Side-chain swaps in a minibinder against an N-acetyltransferase family protein

The target is a bacterial N-acetyltransferase family protein.

Target sequence: MRPATLEDAPGILAIYRPFIEHTAVTFEYAVPSLDEFRARMASIIGTYPYLVAEQAQQPGEAEPTASRRVVGYAYAHRMGERAAFQWNAELAVYLAPEARGQGLGERLVRQLEKELAAMGIRNLFSLITADNEASLRLHEKLGFTQVGYHPNAGYKLGRWHDLVYVRKPIGSFEGEPRPLAQ

Starting binder: MTDRELFEKYFEILAEAYGEDLIKRVIIAFAKKQGYEIKSPDELFEEDKAELLKKVVRMLRRNARAYLRRLQ

Predicted starting complex, target first:
């Protein structure tokens, strides 16, 4: 696993596109252009950790650069605009189909948590579509607990979908928090 | 260093890495997320844009650092 850069945008978007087109895992309707997606990535990277996982290549394969590709990614973003909320972060994690079922999502989120805790983030959140069983199980395994439920939160694919709000505390709530590390 | 000098430093790193036109578009899109409508990065140096310039510098610095770490 490594930090994302703007070079990763095509590989990341290739993972994200099927979720937009075929699922309510994301409530985005339209696949962004590559330039729009790069700008989103830059904005997030400018503030929060953004991680990619690459697929290892077998020994004896051709050029090393041709053998590695992004198979998963995870990042955080601000949860709530008001200054009082600055110690919260919302997570996102996505895996290519071939990377599922191998503990990769867990490794991405654990590393993301470590980096967010180092920044001074105190609460992690994920907003998970209620029928996304894989994500719900992953977050439960990682120590998140449900703190909210939003019925009929978003309309997509011909129906209304519910959201589950899950939370994990990752720091102390005693005393005045310091400003986040940059 | 002044914010303008920091902007120029990190812009140069990212423009060399990814192309000047891409980084300009990223800056314009970032400014829009911050509530500012600008047509080019030159507008960042206008008197009423000092806060936006600071935010842009911070964003560029983190992206430049991410790029440089990947080279290792």
């Amino acid at each position: 696993m490594r930090p994302a850069t703007l070079e990763d945008a095509p590989g990341i978007l290739a993972i994200y596109r099927p979720f937009i087109e075929h699922t309510a895992v994301t409530f985005e309707y339209a696949v962004p252009s590559l330039d729009e997606f790069r700008a989103r990535m830059a904005s997030i990277i400018g503030t929060y950790p953004y991680l990619v996982a690459e697929q290892a290549q077998q020994p004896g394969e051709a050029e090393p650069t041709a053998s590695r590709r992004v198979v998963g990614y995870a990042y955080a973003h601000r949860m709530g605009e008001r200054a009082a909320f600055q110690w919260n972060a919302e997570l996102a994690v996505y895996l290519a189909p071939e990377a599922r079922g191998q503990g990769l999502g867990e490794r991405l989120v654990r590393q993301l948590e470590k980096e967010l805790a180092a920044m001074g983030i105190r609460n992690l959140f994920s907003l998970i579509t209620a029928d996304n069983e894989a994500s719900l199980r992953l977050h439960e395994k990682l120590g998140f607990t449900q703190v909210g439920y939003h019925p009929n939160a978003g309309y997509k694919l011909g129906r209304w979908h519910d959201l589950v709000y899950v939370r994990k505390p990752i720091g102390s709530f005693e005393g005045e928090p310091r400003p986040l590390a940059q | 260093m002044t914010d303008r000098e920091l902007f120029e430093k990190y812009f140069e790193i990212l423009a060399e890495a990814y192309g000047e036109d891409l980084i300009k578009r990223v800056i314009i899109a970032f400014a829009k997320k911050q509530g500012y409508e600008i047509k080019s990065p030159d507008e960042l140096f206008e008197e009423d844009k000092a806060e936006l310039l600071k935010k842009v510098v911070r964003m560029l610095r983190r992206n430049a650092r991410a790029y440089l770490r990947r080279l290792q």

Every structure and outcome here comes from computation, and none has been measured in an assay.

The first mutant is F11Y, in the binder's first helix, where Phe11 makes no steady contact with the target. Predicted affinity comes out essentially flat. Tyr11 also stays clear of the interface, so its hydroxyl presumably has nothing to engage. Elsewhere, binder Arg58 settles against target Gln182. The starting binder remains the parent sequence.

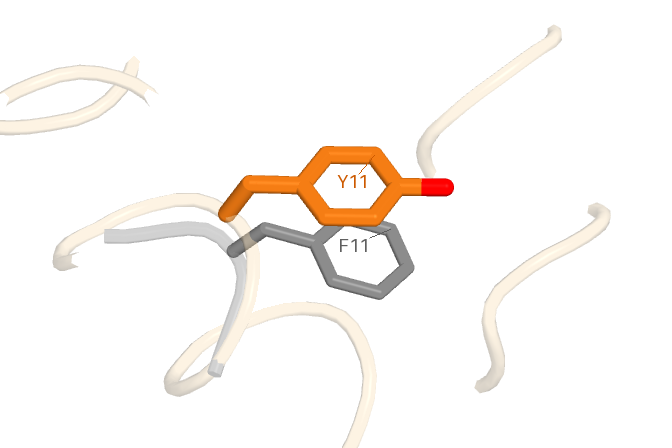
F11Y, with no target residue near enough to draw; close-ups show the old side chain in gray, the new in orange and target residues in blue. Dashes in these pictures mark polar contacts in a single prediction; the discussion ignores those that don't recur across predictions.

F30Y adds a hydroxyl to Phe30, which lies in the binder's second helix and rests on target Ser43. The binder bearing it is predicted to perform like the parent sequence. Tyr30 only grazes Ser43, and binder Arg62 loses its packing on target Thr47, but neither change seems to matter much. Phe30 stays.

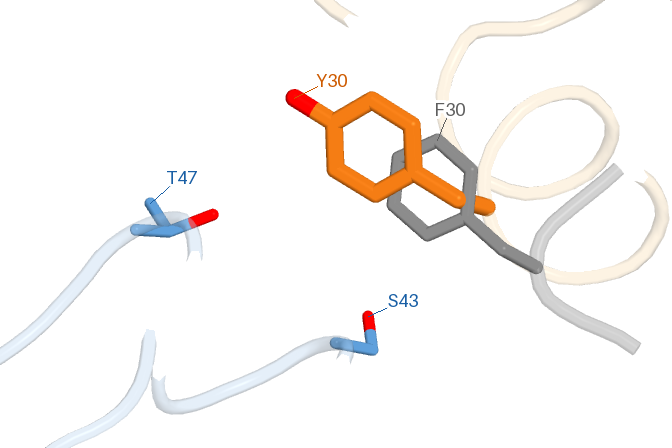
F30Y with target Ser43 and Thr47.

N63M is in the binder's fourth helix, where Asn63 hydrogen-bonds to the backbone of target Ala42 and packs against Ala42 and Ile45. With methionine installed, the model expects an inferior binder and cannot place it reliably. Methionine cannot reproduce the amide's hydrogen bond, which is a likely reason, and the swap is dropped.

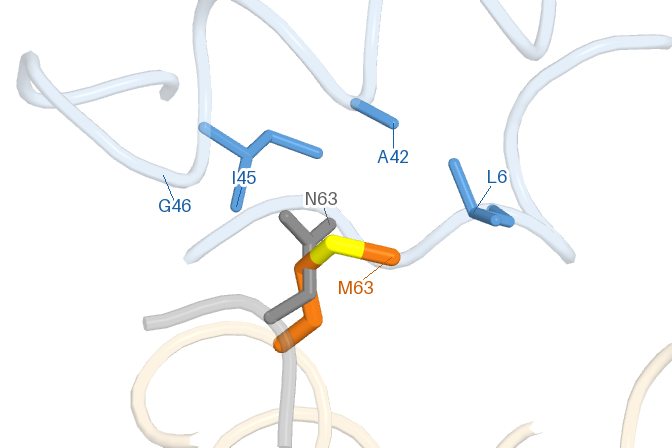
N63M with target Leu6, Ala42, Ile45 and Gly46.

L22Y replaces Leu22, a second-helix residue lying against target Arg38. This mutant is expected to bind far more weakly than the parent sequence. There is no trustworthy arrangement to inspect, though a rigid aromatic ring may fit poorly where leucine sits. Leu22 is kept.

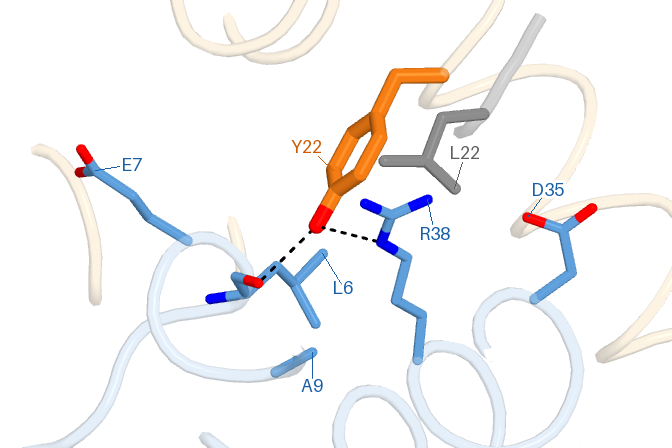
L22Y with target Leu6, Glu7, Asp35 and Arg38.

Next door, I23F replaces a binder isoleucine that only brushes target Leu6. Modelled engagement of the target improves greatly. Phe23 packs on both Leu6 and Ala42, so the larger ring probably fills a nonpolar space that isoleucine leaves open in this pose. Binder Tyr18 gains a hydrogen bond to target Glu7, and binder Leu22 and Val26 reach target Ala39, while binder Met59 leaves Ala42. This mutant becomes the parent sequence.

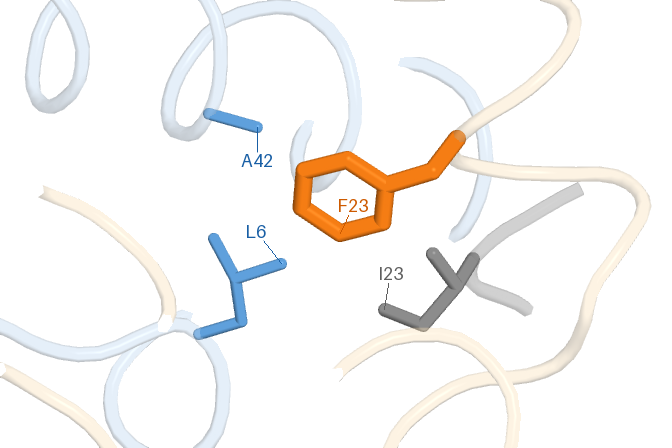
I23F with target Leu6 and Ala42.

L22E/R58S/M59Q changes binder residues that pack on the target: Leu22 on Arg38 and Ala39, and, in the fourth helix, Arg58 on Gln182 and Met59 on Gly46. With these swaps introduced, predicted affinity falls steeply, and the binder's placement becomes uncertain. Glutamate might seem a natural partner for Arg38, but the set trades nonpolar surface for polar groups, which may cost packing. No single swap can be blamed, and none is kept.

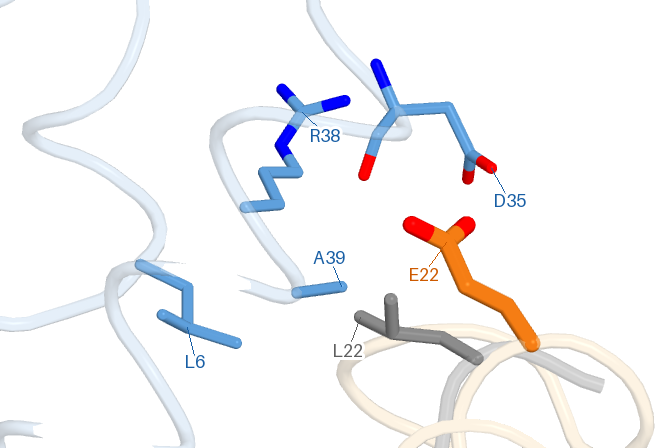
L22E, laid onto the parent's pose, with target Leu6, Asp35, Arg38 and Ala39.

L22M exchanges the branched leucine on target Arg38 and Ala39 for a flexible, unbranched side chain. The predicted affinity is sharply down. Met22 holds Arg38 but not Ala39, and binder Tyr18 loses its hydrogen bond to target Glu7, although binder Arg70 forms a salt bridge with that glutamate. Methionine seems to undo part of the fit that came with Phe23. The parent sequence is unchanged.

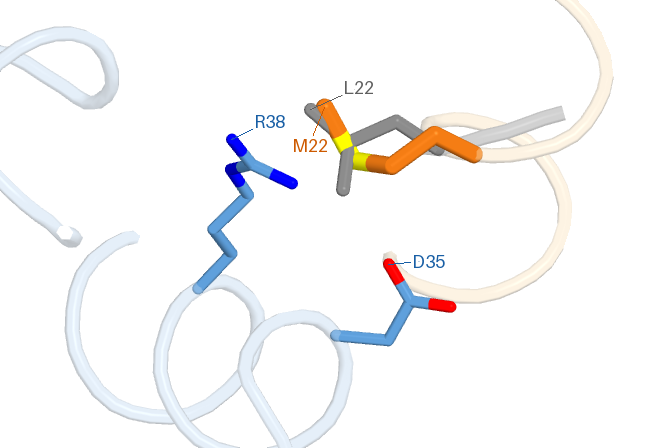
L22M with target Asp35 and Arg38, the parent laid onto the mutant's pose.

In R25H/F30M/M59G, binder Arg25 starts out salt-bridged to target Asp35, Phe30 just reaches target Thr47, and Met59 lies on target Gly46. The binder bearing these swaps is predicted to fall far short of the parent sequence, with no dependable docking position. Histidine is shorter than arginine and mostly neutral, while glycine removes packing and tends to loosen a helix. Either could contribute, as could losing the ring, and the set is discarded.

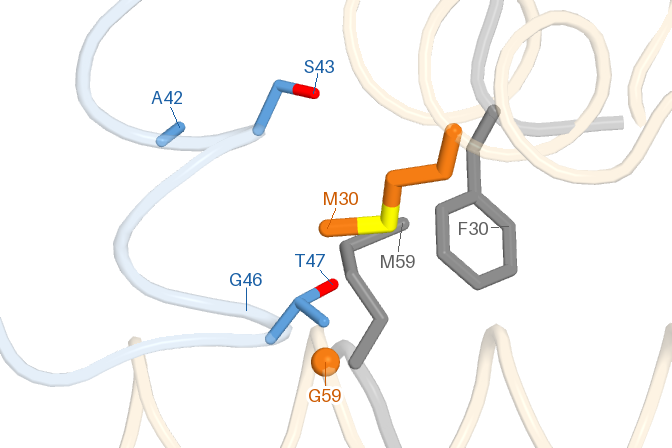
F30M/M59G with target Ala42, Ser43, Gly46 and Thr47.

R58K alters the binder arginine that leans on target Gln182. With lysine installed, the model expects an equivalent binder. Lys58 makes the same contact, and binder Arg62 adds packing on target Tyr48. Either long, positive side chain apparently serves here, and the parent sequence keeps Arg58.

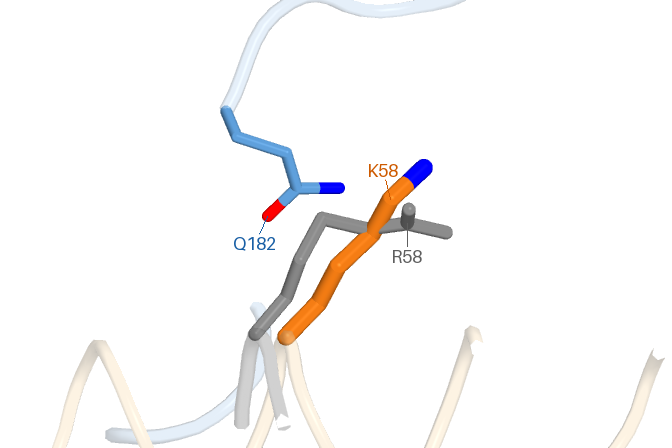
R58K with target Gln182.

A17G removes a methyl group from the binder's first helix, at a position with no lasting target contact. The mutant is expected to bind more weakly than the parent sequence. Gly17 also makes no steady contact, and Arg62 again picks up target Tyr48, so the contacts do not explain the loss. Glycine may destabilize the helix beside binder Tyr18. Ala17 stays.

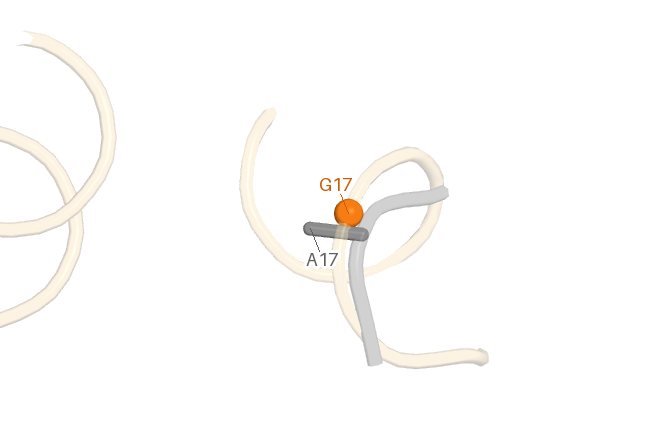
A17G, with no target residue near enough to draw.

N63D turns the amide of binder Asn63, which bonds to the target's Ala42 backbone and packs on Ala42 and Ile45, into a carboxylate. Modelled engagement is greatly reduced, and no reliable complex emerges. Aspartate has nearly the same shape but cannot donate a hydrogen bond to a backbone carbonyl, and it would put a charge against nonpolar residues. The swap is not retained.

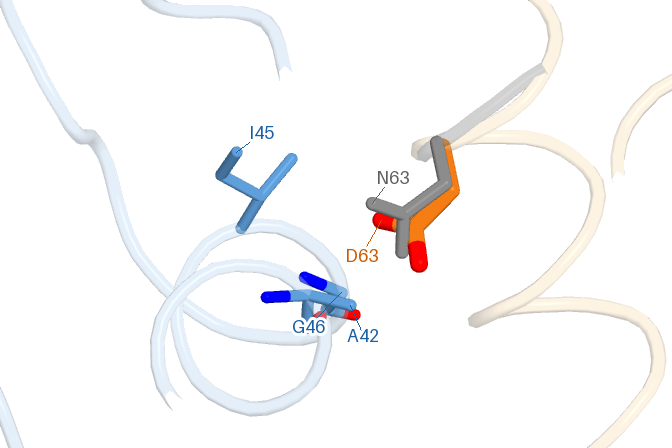
N63D, laid onto the parent's pose, with target Ala42, Ile45 and Gly46.

N63F puts an aromatic ring in place of that same asparagine against target Ala42 and Ile45. With it introduced, computed affinity drops a long way, and the model cannot settle on a position. Methionine, aspartate and phenylalanine differ widely, but all lack a side-chain hydrogen-bond donor, which points to the backbone bond as what matters. Asn63 stays.

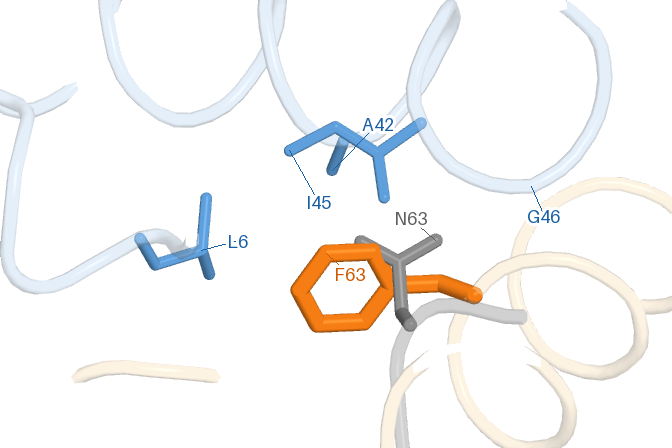
N63F with target Leu6, Ala42, Ile45 and Gly46.

L22I/R25I/R62E spans the binder's second and fourth helices. Leu22 packs on target Arg38 and Ala39, Arg25 pairs with target Asp35, and Arg62 hydrogen-bonds to the backbone of target Ile45, Gly46 and Tyr48 while lying across Gly46 and Thr47. Predicted affinity is well down, and the binding mode is unresolved. Losing the salt bridge and turning a positive donor into an acid are both plausible causes, but the swaps cannot be separated. The parent sequence stands.

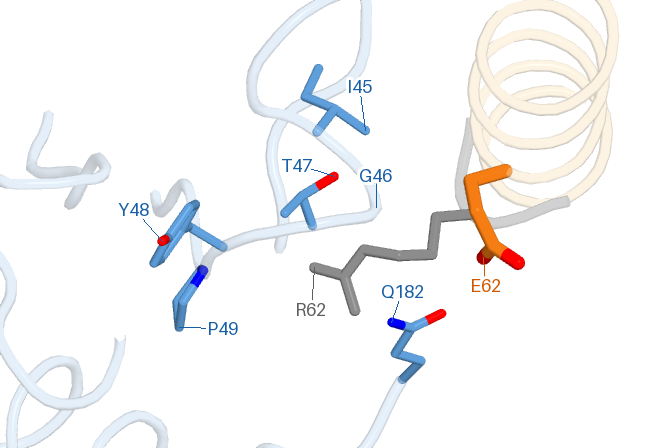
R62E with target Ile45, Gly46, Thr47 and Tyr48.

R62Q changes only the binder arginine that bonds to the target's loop at Ile45, Gly46 and Tyr48. The binder bearing it is predicted to perform much worse than the parent sequence. Gln62 still packs on Gly46 but makes none of those hydrogen bonds. Farther off, binder Tyr18 loses its bond to target Glu7, Leu22 leaves Ala39 and Phe23 leaves Ala42, while binder Phe30 and Met59 return to Ser43 and Ala42. Arginine's reach and guanidinium group probably anchor the binder to this loop, and it is kept.

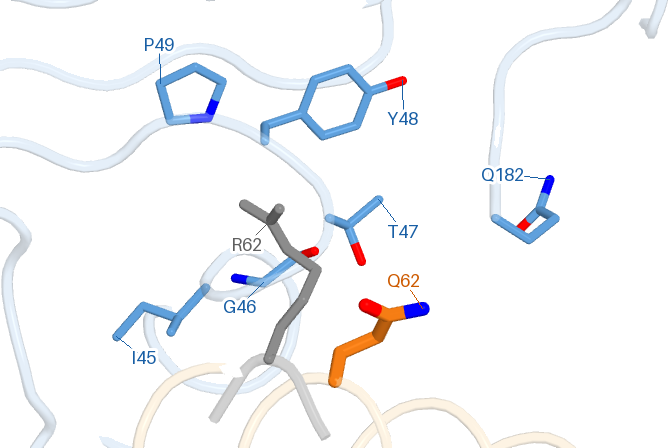
R62Q with target Ile45, Gly46, Thr47 and Tyr48.

A66V enlarges a residue in the binder's fourth helix that only skims target Ala4 and Thr5. With valine installed, the model expects a superior binder. Val66 packs against target Pro3, Thr5 and Ile45, so its extra methyl groups probably close a small, largely nonpolar gap. This mutant, carrying I23F/A66V, is now the parent sequence.

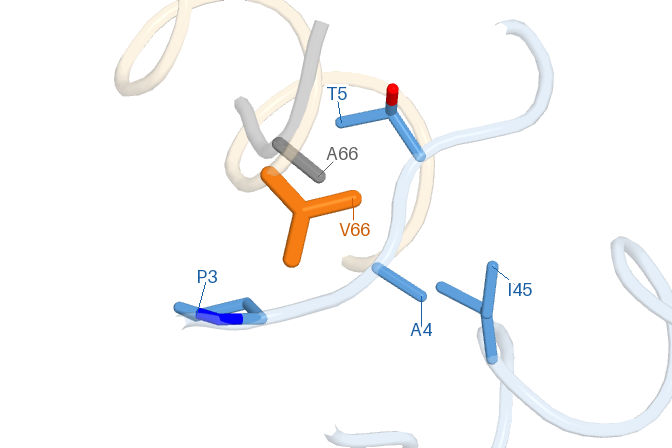
A66V with target Pro3, Ala4, Thr5 and Ile45.

L22M/F23I/E46K changes binder Leu22, on target Arg38 and Ala39, and Phe23, on target Leu6 and Ala42, and reverses the charge of Glu46, a binder loop residue with no steady contact. This mutant is expected to bind more strongly than the parent sequence, and it takes over that role. The pose shifts: Met22 packs on Arg38, Ile23 only brushes Leu6, and Lys46 stays off the interface. Binder Val26 moves from target Ala39 and Ala42 to Arg38, and binder Arg25 packs on Asp35. Binder Tyr18 loses its hydrogen bond to target Glu7 but gains packing on Thr5.

The contacts do not readily explain the gain, and no single swap can take the credit. L22M was costly beside Phe23, and phenylalanine was the better choice at 23 beside Leu22, so what suits these positions probably depends on the surrounding residues and the pose.

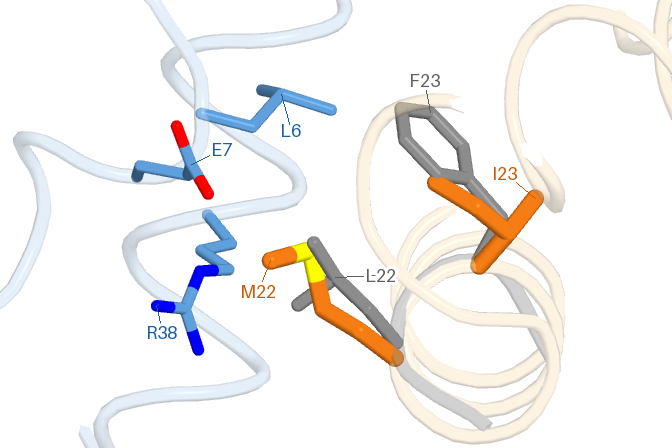
L22M/F23I with target Leu6, Glu7 and Arg38, the parent laid onto the mutant's pose.

F30I/N63D/R65Q replaces binder Phe30, on target Ser43; Asn63, still bonded to the target's Ala42 backbone and packed on Ala42 and Ile45; and Arg65, which has no steady partner. Modelled engagement is much reduced, and the binder's position is in doubt. N63D alone caused a large loss in an earlier parent sequence and may be enough here, though the other swaps could contribute. None is carried forward.

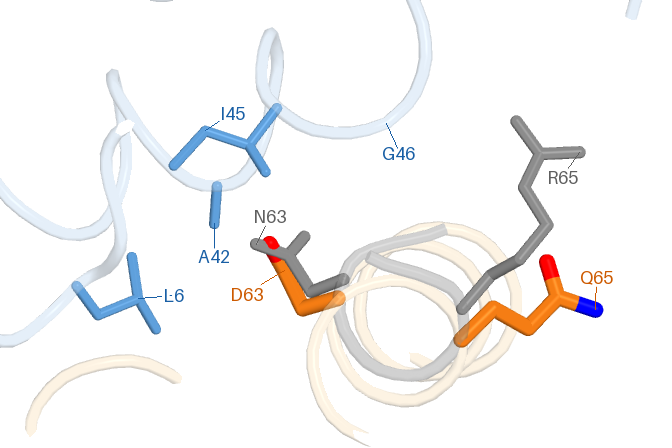
N63D/R65Q with target Leu6, Ala42, Ile45 and Gly46.

The best design overall is the starting binder with L22M/E46K/A66V, position 23 having returned to isoleucine. It is predicted to bind far better than the start, and its interface is modelled with confidence.

Final binder: MTDRELFEKYFEILAEAYGEDMIKRVIIAFAKKQGYEIKSPDELFKEDKAELLKKVVRMLRRNARVYLRRLQ

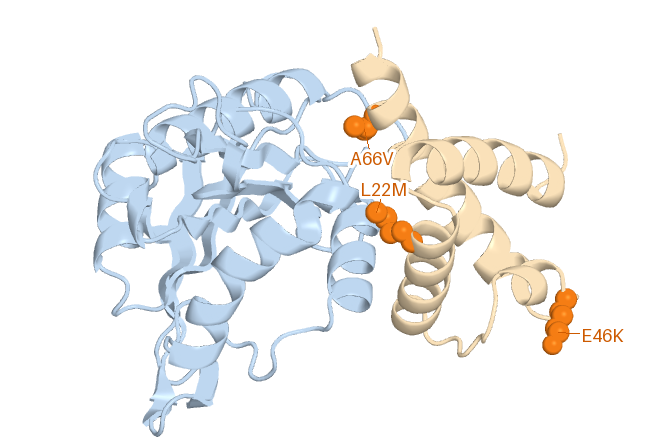
The whole final complex, with the target pale blue, the binder pale orange and side chains that differ from the start as orange spheres.

The predictions favor a binder whose fourth helix brings hydrogen-bond donors to the target's stretch from Ala42 to Tyr48. That means asparagine at 63 for the Ala42 backbone, and arginine at 62 for the adjoining loop, where in the best design it bonds to Thr47. They also favor a compact hydrophobic valine at 66 against target Ile45. Binder Met59 packs on Ala42 and Arg70 on Thr5, though neither was changed alone.

On the binder's second helix, the models favor aliphatic side chains at 22 and 26 against target Arg38, with 22 and 23 best chosen together: leucine with phenylalanine in one pose, methionine with isoleucine in the shifted one. Arg25 meets target Asp35, Phe30 covers Ser43, and Lys33 rests on Ala39 and Arg40, while Tyr18 from the first helix lies over target Thr5, Leu6 and Glu7. Tyrosine at 11 or 30 and lysine at 58 look neutral. The predictions argue against a hydrophobic or acidic residue at 63, a shorter neutral one at 62, tyrosine at 22, and glycine at 17, even though that position makes no steady contact with the target.